The surface this antibody Fv covered was mostly one face of a helix on the HPF/RaiA family ribosome-associated protein from Noviherbaspirillum, together with the neighbouring N-terminal strand. It offered a hydrophobic patch bordered by glutamates and arginines. All structures and outcomes here were computed, so each verdict reflects a predicted interface and not a measured affinity.

Target sequence: MRIAIHSPSFNLTAALQEHTLERLRLALSHARHRVRRVTVRLRDLNGPRGGIDKQCGIHVAIDGVGDVVVAEKDRDLYAAIARAAERLGRGVTRRIRQKRQRTAPPRF

Starting Fv: VH: EVQLQESGPSLVKPSQTLSLTCSVTGDSLAFYFFSWIRKFPGNKLEYMGYINFNGQIFYHPSLKSRISITRDTSKNQHYLQLSSVTTEDTATYYCANLSGQYWGEGTLVTVSA VL: DIVLTQSPATLSVTPGDSVSLSCRASQSVETRLHWYQQKSHESPRLLIKYATERESGIPSRFSGSGSGTDFTLSINSVETEDFGMYFCQQHGTNPLTFGGGTKLEIK

Binder residues are marked HC (heavy chain) or LC (light chain) and numbered sequentially along each chain; unmarked residues belong to the target. Each trial was built on the best design so far, called the template.

## Trial 1: HC Y32Q, LC Y50S

Swapping in HC Y32Q and LC Y50S left predicted binding about level. HC Tyr32 had lain against Arg25 and hydrogen-bonded to it, whereas glutamine only grazed it. LC Ser50 gave up the tyrosine's contacts with His19 and Tyr78, and the LC Glu53 salt bridge to Arg23 disappeared, while HC Ala30 reached Met1. The lost contacts apparently mattered little overall. The template stayed.

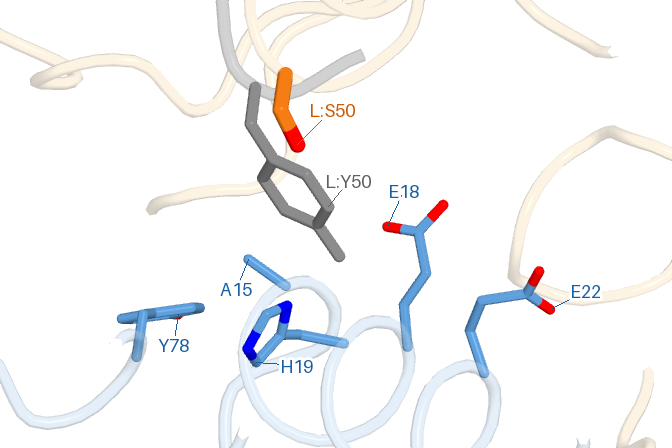
LC Y50S near target His19 and Tyr78, with the old side chain gray, the new one orange and target residues blue. Here and below, any dashes link polar atoms that lie close in one sampled model; the text goes by what most predictions agree on, which may be fewer bonds.

## Trial 2: HC F31R, HC Q101E, LC E53Q

HC F31R, HC Q101E and LC E53Q together caused a large predicted loss, and the complex could not be modelled reliably. HC Phe31 had rested on Met1, Ile3, Leu24 and Arg25, a greasy, positively edged site that probably suited arginine badly. However, LC Glu53 had paired with Arg23 and HC Gln101 had skirted Glu22 and Arg25, so the blame could not be separated.

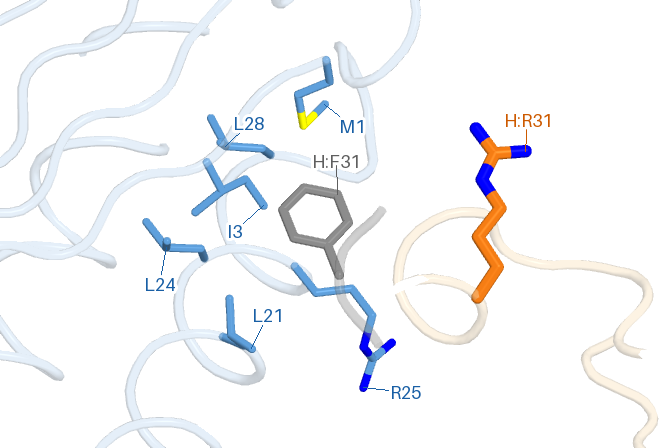
HC F31R laid onto the earlier pose, beside target Met1, Ile3, Leu24 and Arg25.

## Trial 3: HC F31M, HC S99T, LC H34Q

With HC F31M, HC S99T and LC H34Q, the Fv was a much poorer predicted binder. No dependable placement emerged. Methionine kept the hydrophobicity of HC Phe31 but not its flat ring, and threonine added a branch where HC Ser99 had met Glu18. LC His34 had lacked a stable target contact, though it may have supported the loops.

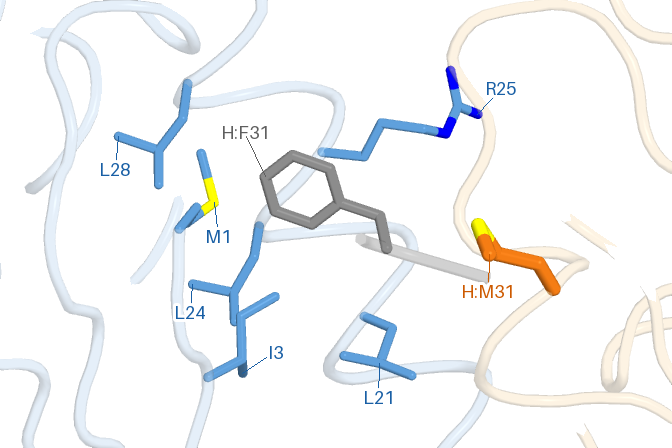
HC F31M overlaid on the earlier pose, with target Met1, Ile3, Leu24 and Arg25.

## Trial 4: HC D27V, HC Y32T, LC Y50L

The combination of HC D27V, HC Y32T and LC Y50L gave a large predicted loss, with no trustworthy binding geometry. Valine could not keep the HC Asp27 salt bridge to target Arg32. Both tyrosines had been replaceable in trial 1, which cast suspicion on that bridge, although threonine and leucine may have brought their own problems.

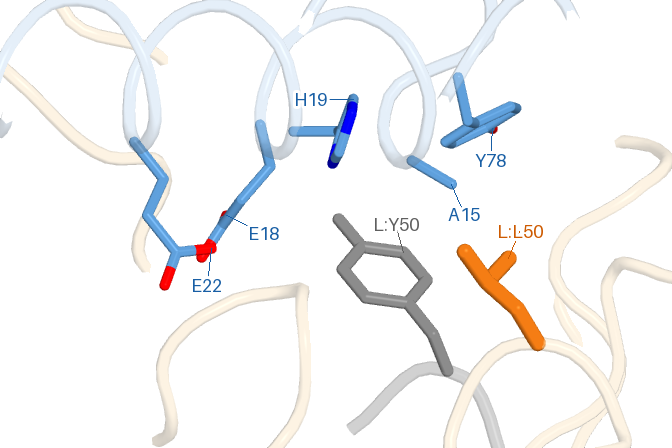
LC Y50L with target Glu18, His19 and Tyr78.

## Trial 5: HC L98V

The single CDR-H3 swap HC L98V produced a large predicted gain. Leucine had pressed against Ala14 and Glu18, while valine merely brushed Ala14. Hydrogen bonds appeared from LC Arg32 to Tyr78 and from LC Tyr50 to Glu18, as LC Tyr50 stopped leaning on His19 and LC Glu53 released Arg23. The shorter side chain plausibly let the helix settle more comfortably. This became the template.

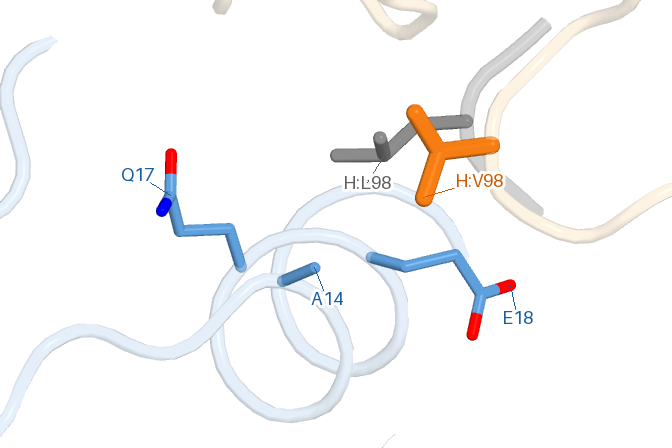
HC L98V beside target Ala14, Gln17 and Glu18.

## Trial 6: HC F31W, HC F33T, HC S99R

HC F31W, HC F33T and HC S99R made a far poorer predicted binder. Some contacts looked attractive: HC Trp31 extended to target Arg32, and HC Arg99 formed a salt bridge with Glu22. But HC Thr33 traded packing against Gln17, Glu18 and Leu21 for a backbone hydrogen bond to Glu18, LC Arg32 left Tyr78, and HC Ser28 left Arg25. The long arginine may have disturbed the fit.

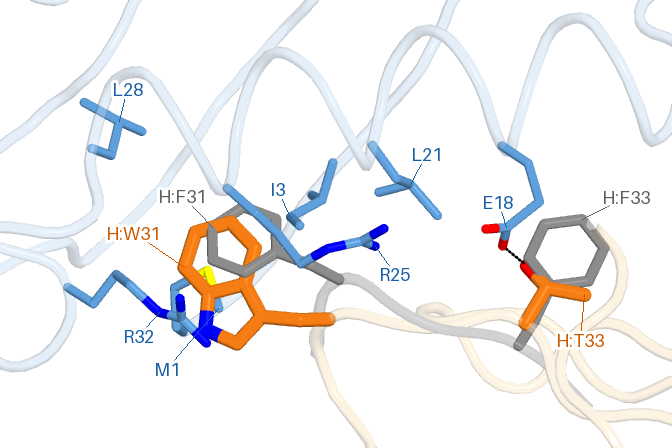
HC F31W and HC F33T among target Ile3, Glu18, Leu21, Arg25 and Arg32.

## Trial 7: LC N94D

LC N94D, in CDR-L3, was essentially neutral for predicted binding. Asparagine had made no lasting contact, and aspartate only just reached Ala14. HC Asn52 picked up Gln17 while HC Ser28 slipped off Arg25, seemingly an even trade. The template was unchanged.

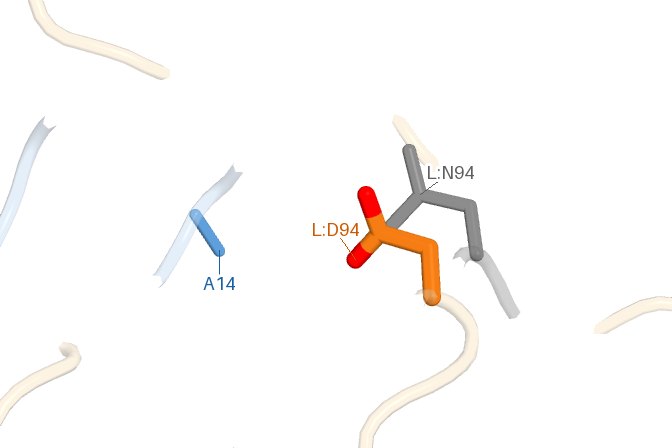
LC N94D next to target Ala14.

## Trial 8: HC L29I

On its own, HC L29I led to a large predicted loss. Neither side chain consistently touched the target, and the one contact lost, LC Leu96 against Ala14, hardly explained the result. This CDR-H1 position usually points inward, so a beta-branched residue may have distorted the loop.

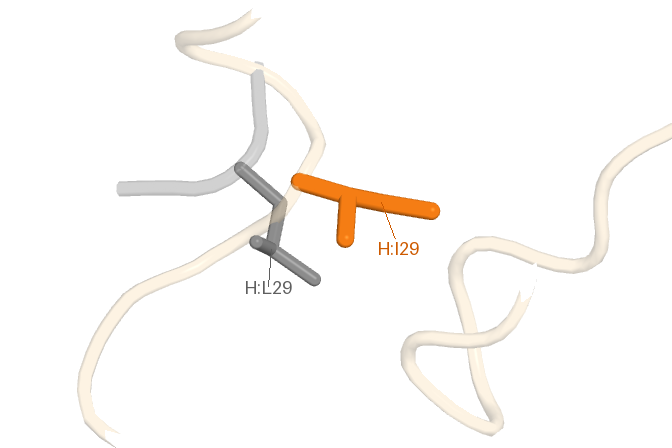
HC L29I, with no target residue close enough to draw.

## Trial 9: HC D27Q, HC F31L, LC K49R

After HC D27Q, HC F31L and LC K49R, the design was a much poorer predicted binder, and its position on the target was uncertain. The swaps removed the charge facing target Arg32, took the ring off the hydrophobic patch and altered the framework lysine paired with Glu22. Each looked conservative, but each changed a working contact.

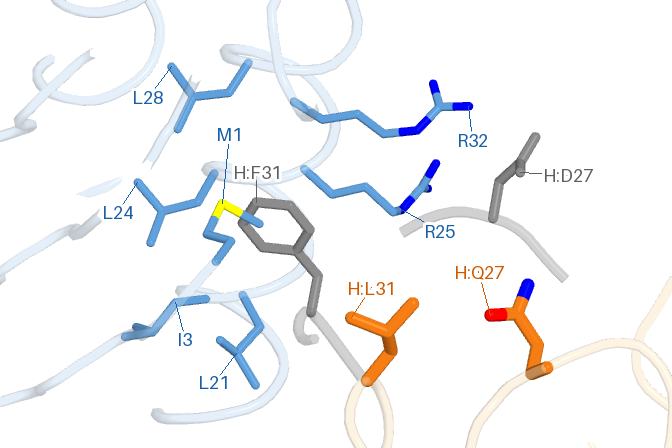
HC F31L and HC D27Q near target Ile3, Leu24, Leu28 and Arg32.

## Trial 10: HC Y32R, LC R32E, LC Y50F

Combining HC Y32R, LC R32E and LC Y50F brought a large predicted loss and no credible complex. All the original side chains had made hydrogen bonds: HC Tyr32 to Arg25, LC Arg32 to Tyr78 and LC Tyr50 to Glu18. Phenylalanine lacked the necessary hydroxyl, and an arginine beside Arg25 may have added repulsion.

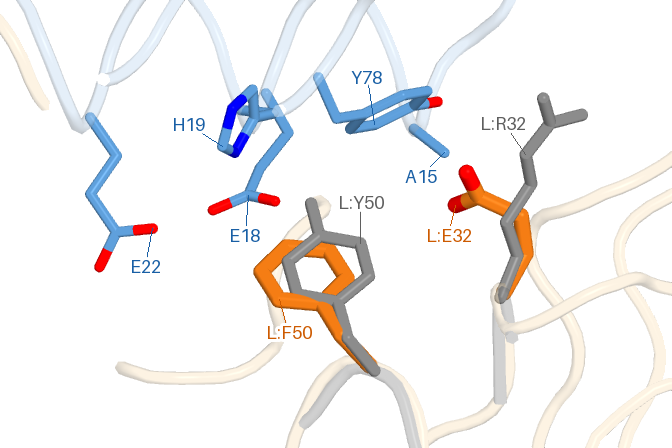
LC R32E and LC Y50F superimposed on the earlier pose, near target Ala15, Glu18 and Tyr78.

## Trial 11: HC F31W, HC F33V, LC R32L

HC F31W, HC F33V and LC R32L yielded a better predicted binder, which became the template. Tryptophan kept the phenylalanine's contacts, spread to target Arg32 and Val35, and hydrogen-bonded to Arg25 through its backbone. HC Val33 shed the old ring's packing, but its backbone bonded to Glu18, as did HC Asn97.

These additions apparently outweighed the lost hydrogen bonds of HC Tyr32, LC Arg32 and LC Tyr50. Since trial 6 also carried HC F31W, its loss probably came from the accompanying swaps.

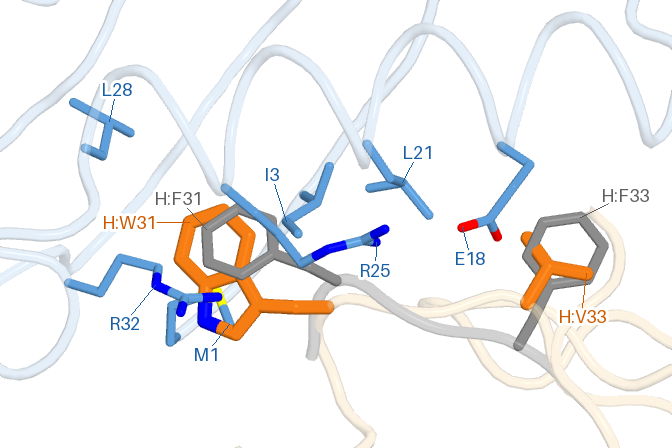
HC F31W and HC F33V with target Ile3, Glu18, Arg25, Leu28 and Arg32.

## Trial 12: HC Y50R, HC N54Y, LC Y50F

Introducing HC Y50R, HC N54Y and LC Y50F resulted in a large predicted loss. HC Tyr54 engaged the strand more fully than asparagine had, covering Ala4 and Ile5 and bonding to the Ile5 backbone, and LC Phe50 kept Tyr78. However, HC Arg50 largely lost Ala14, and LC His91 came off Ala15. Loosening the hold on these alanines was a plausible cause.

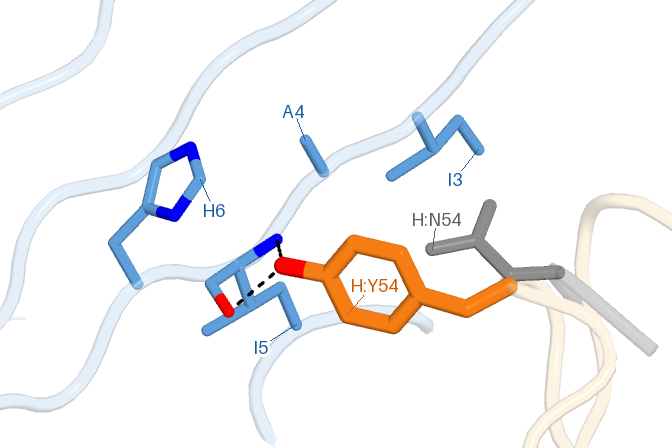
HC N54Y along target Ile3, Ala4, Ile5 and His6.

## Trial 13: HC W31F, HC F53Y, LC H91T

The variant with HC W31F, HC F53Y and LC H91T was a poorer predicted binder. HC Tyr53 retained its packing and added a hydrogen bond to the Ile5 backbone, and LC Thr91 still met Ala15. The visible cost was at HC Phe31, which fell short of Leu24, Leu28 and Val35, suggesting that the larger ring mattered.

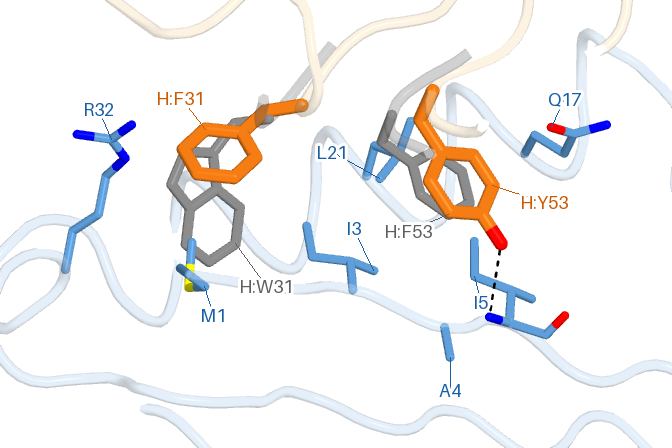
HC W31F and HC F53Y beside target Met1, Ile3, Ile5, Gln17 and Leu21.

## Trial 14: HC A30T, HC F34W

The CDR-H1 pair HC A30T and HC F34W delivered a predicted gain and was carried forward. Threonine sat against Met1 and Ile3, which alanine had scarcely reached, and LC Leu96 regained Ala14. Neither aromatic at HC position 34 held a target contact, so any contribution there was presumably structural.

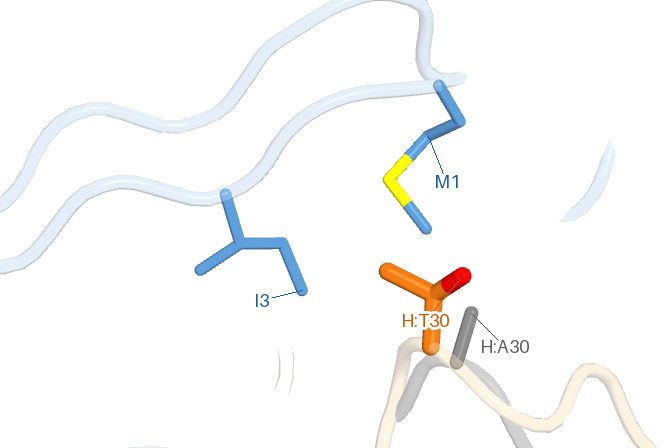
HC A30T against target Met1 and Ile3.

## Trial 15: HC F58G, LC T31Y, LC N94D

With HC F58G, LC T31Y and LC N94D came a predicted gain and a new template. None of the old residues had steadily engaged the target, nor did HC Gly58. LC Tyr31 now lay against Asp76 and hydrogen-bonded to it, LC Tyr50 bonded to His19, and HC Val33 nestled against Gln17 and Glu18, though LC Leu96 left Ala14.

LC Asp94 met Thr13 and bonded to the Ala14 backbone at the start of the helix, where exposed amides suit a carboxylate. That swap had been neutral in trial 7, so any benefit probably depended on context.

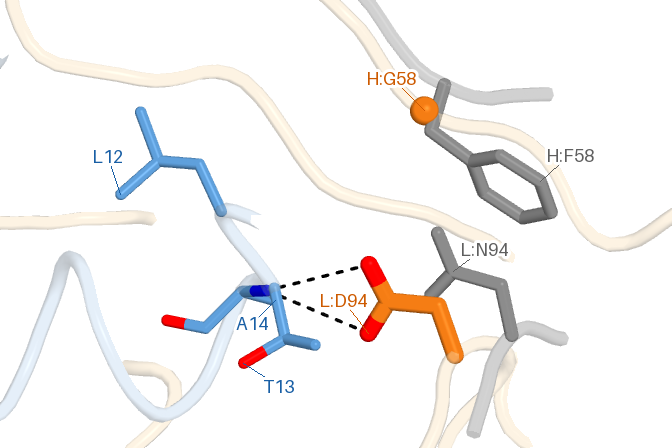
LC N94D and HC F58G near target Leu12, Thr13 and Ala14.

## Trial 16: HC W31Q

HC W31Q alone made the Fv a poorer predicted binder. Glutamine preserved the backbone hydrogen bond to Arg25 but lost the packing against Met1, Ile3, Arg25, Leu28 and Arg32, and HC Phe53 lost Gln17. This was the cleanest evidence that the site favoured a broad nonpolar side chain.

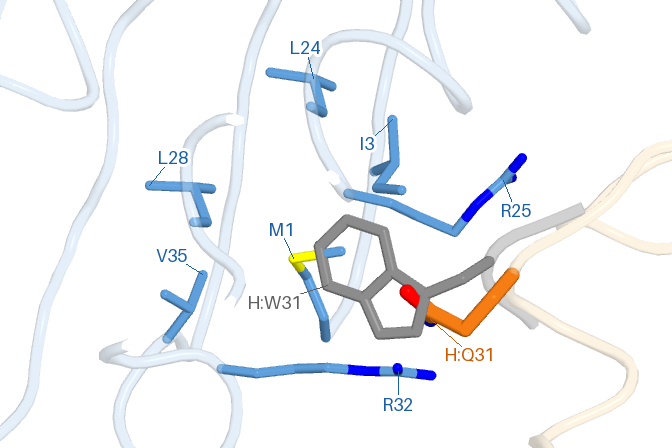
HC W31Q facing target Met1, Ile3, Arg25, Leu28 and Arg32.

## Trial 17: HC N52K, HC N97R, LC D94Q

HC N52K, HC N97R and LC D94Q added up to a large predicted loss, leaving the binding mode unresolved. The original residues had hydrogen-bonded to Gln17, Glu18 and the Ala14 backbone, respectively. Every replacement was longer and may have overshot its partner, even where arginine offered Glu18 an opposite charge.

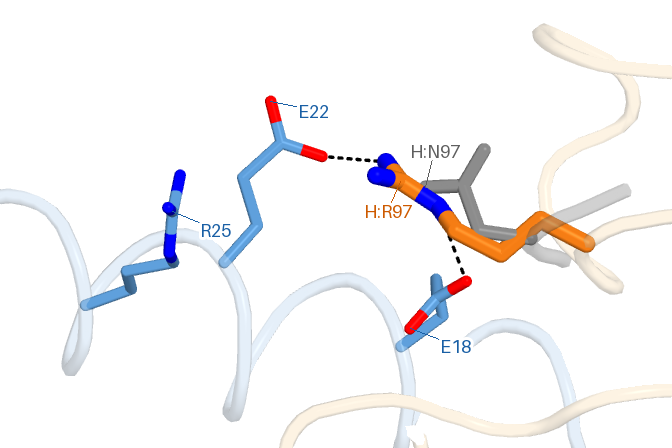
HC N97R with target Glu18, Glu22 and Arg25.

## The resulting design and what the target favoured

The best design came from trial 15 and was a far better predicted binder than the start, with a confidently modelled interface. It carried A30T, F31W, F33V, F34W, F58G and L98V on the HC, and T31Y, R32L and N94D on the LC.

Final Fv: VH: EVQLQESGPSLVKPSQTLSLTCSVTGDSLTWYVWSWIRKFPGNKLEYMGYINFNGQIGYHPSLKSRISITRDTSKNQHYLQLSSVTTEDTATYYCANVSGQYWGEGTLVTVSA VL: DIVLTQSPATLSVTPGDSVSLSCRASQSVEYLLHWYQQKSHESPRLLIKYATERESGIPSRFSGSGSGTDFTLSINSVETEDFGMYFCQQHGTDPLTFGGGTKLEIK

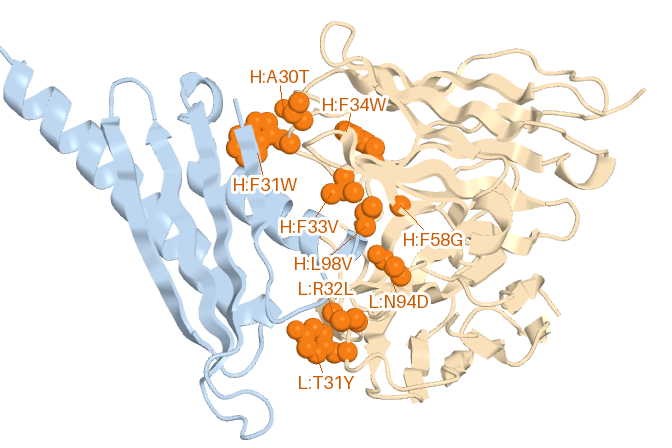
The final complex, with the target pale blue, the binder pale orange and side chains that differ from the start as orange spheres.

The predictions favoured a large aromatic at HC position 31, with tryptophan covering the patch around Met1, Ile3 and Leu28. HC Thr30 and HC Phe53 extended that cover, and acidic HC Asp27 met target Arg32 at its edge. Near Ala14 and Glu18, they preferred compact side chains: valine at HC position 98, the only swap to give a predicted gain alone, and probably valine at HC position 33.

Around these, the favoured design used short polar residues, with HC Asn52 on Gln17, HC Asn97 on Glu18 and LC Asp94 at the start of the helix. It also set HC Tyr50 against Ala14 and LC Tyr31 against Asp76.

The predictions argued against a smaller or polar residue at HC position 31, and against isoleucine in place of HC Leu29. Every variant that introduced arginine or lysine also showed a large predicted loss, although those swaps never came alone. An extra salt bridge or hydrogen bond did not secure a predicted gain when the surrounding packing suffered.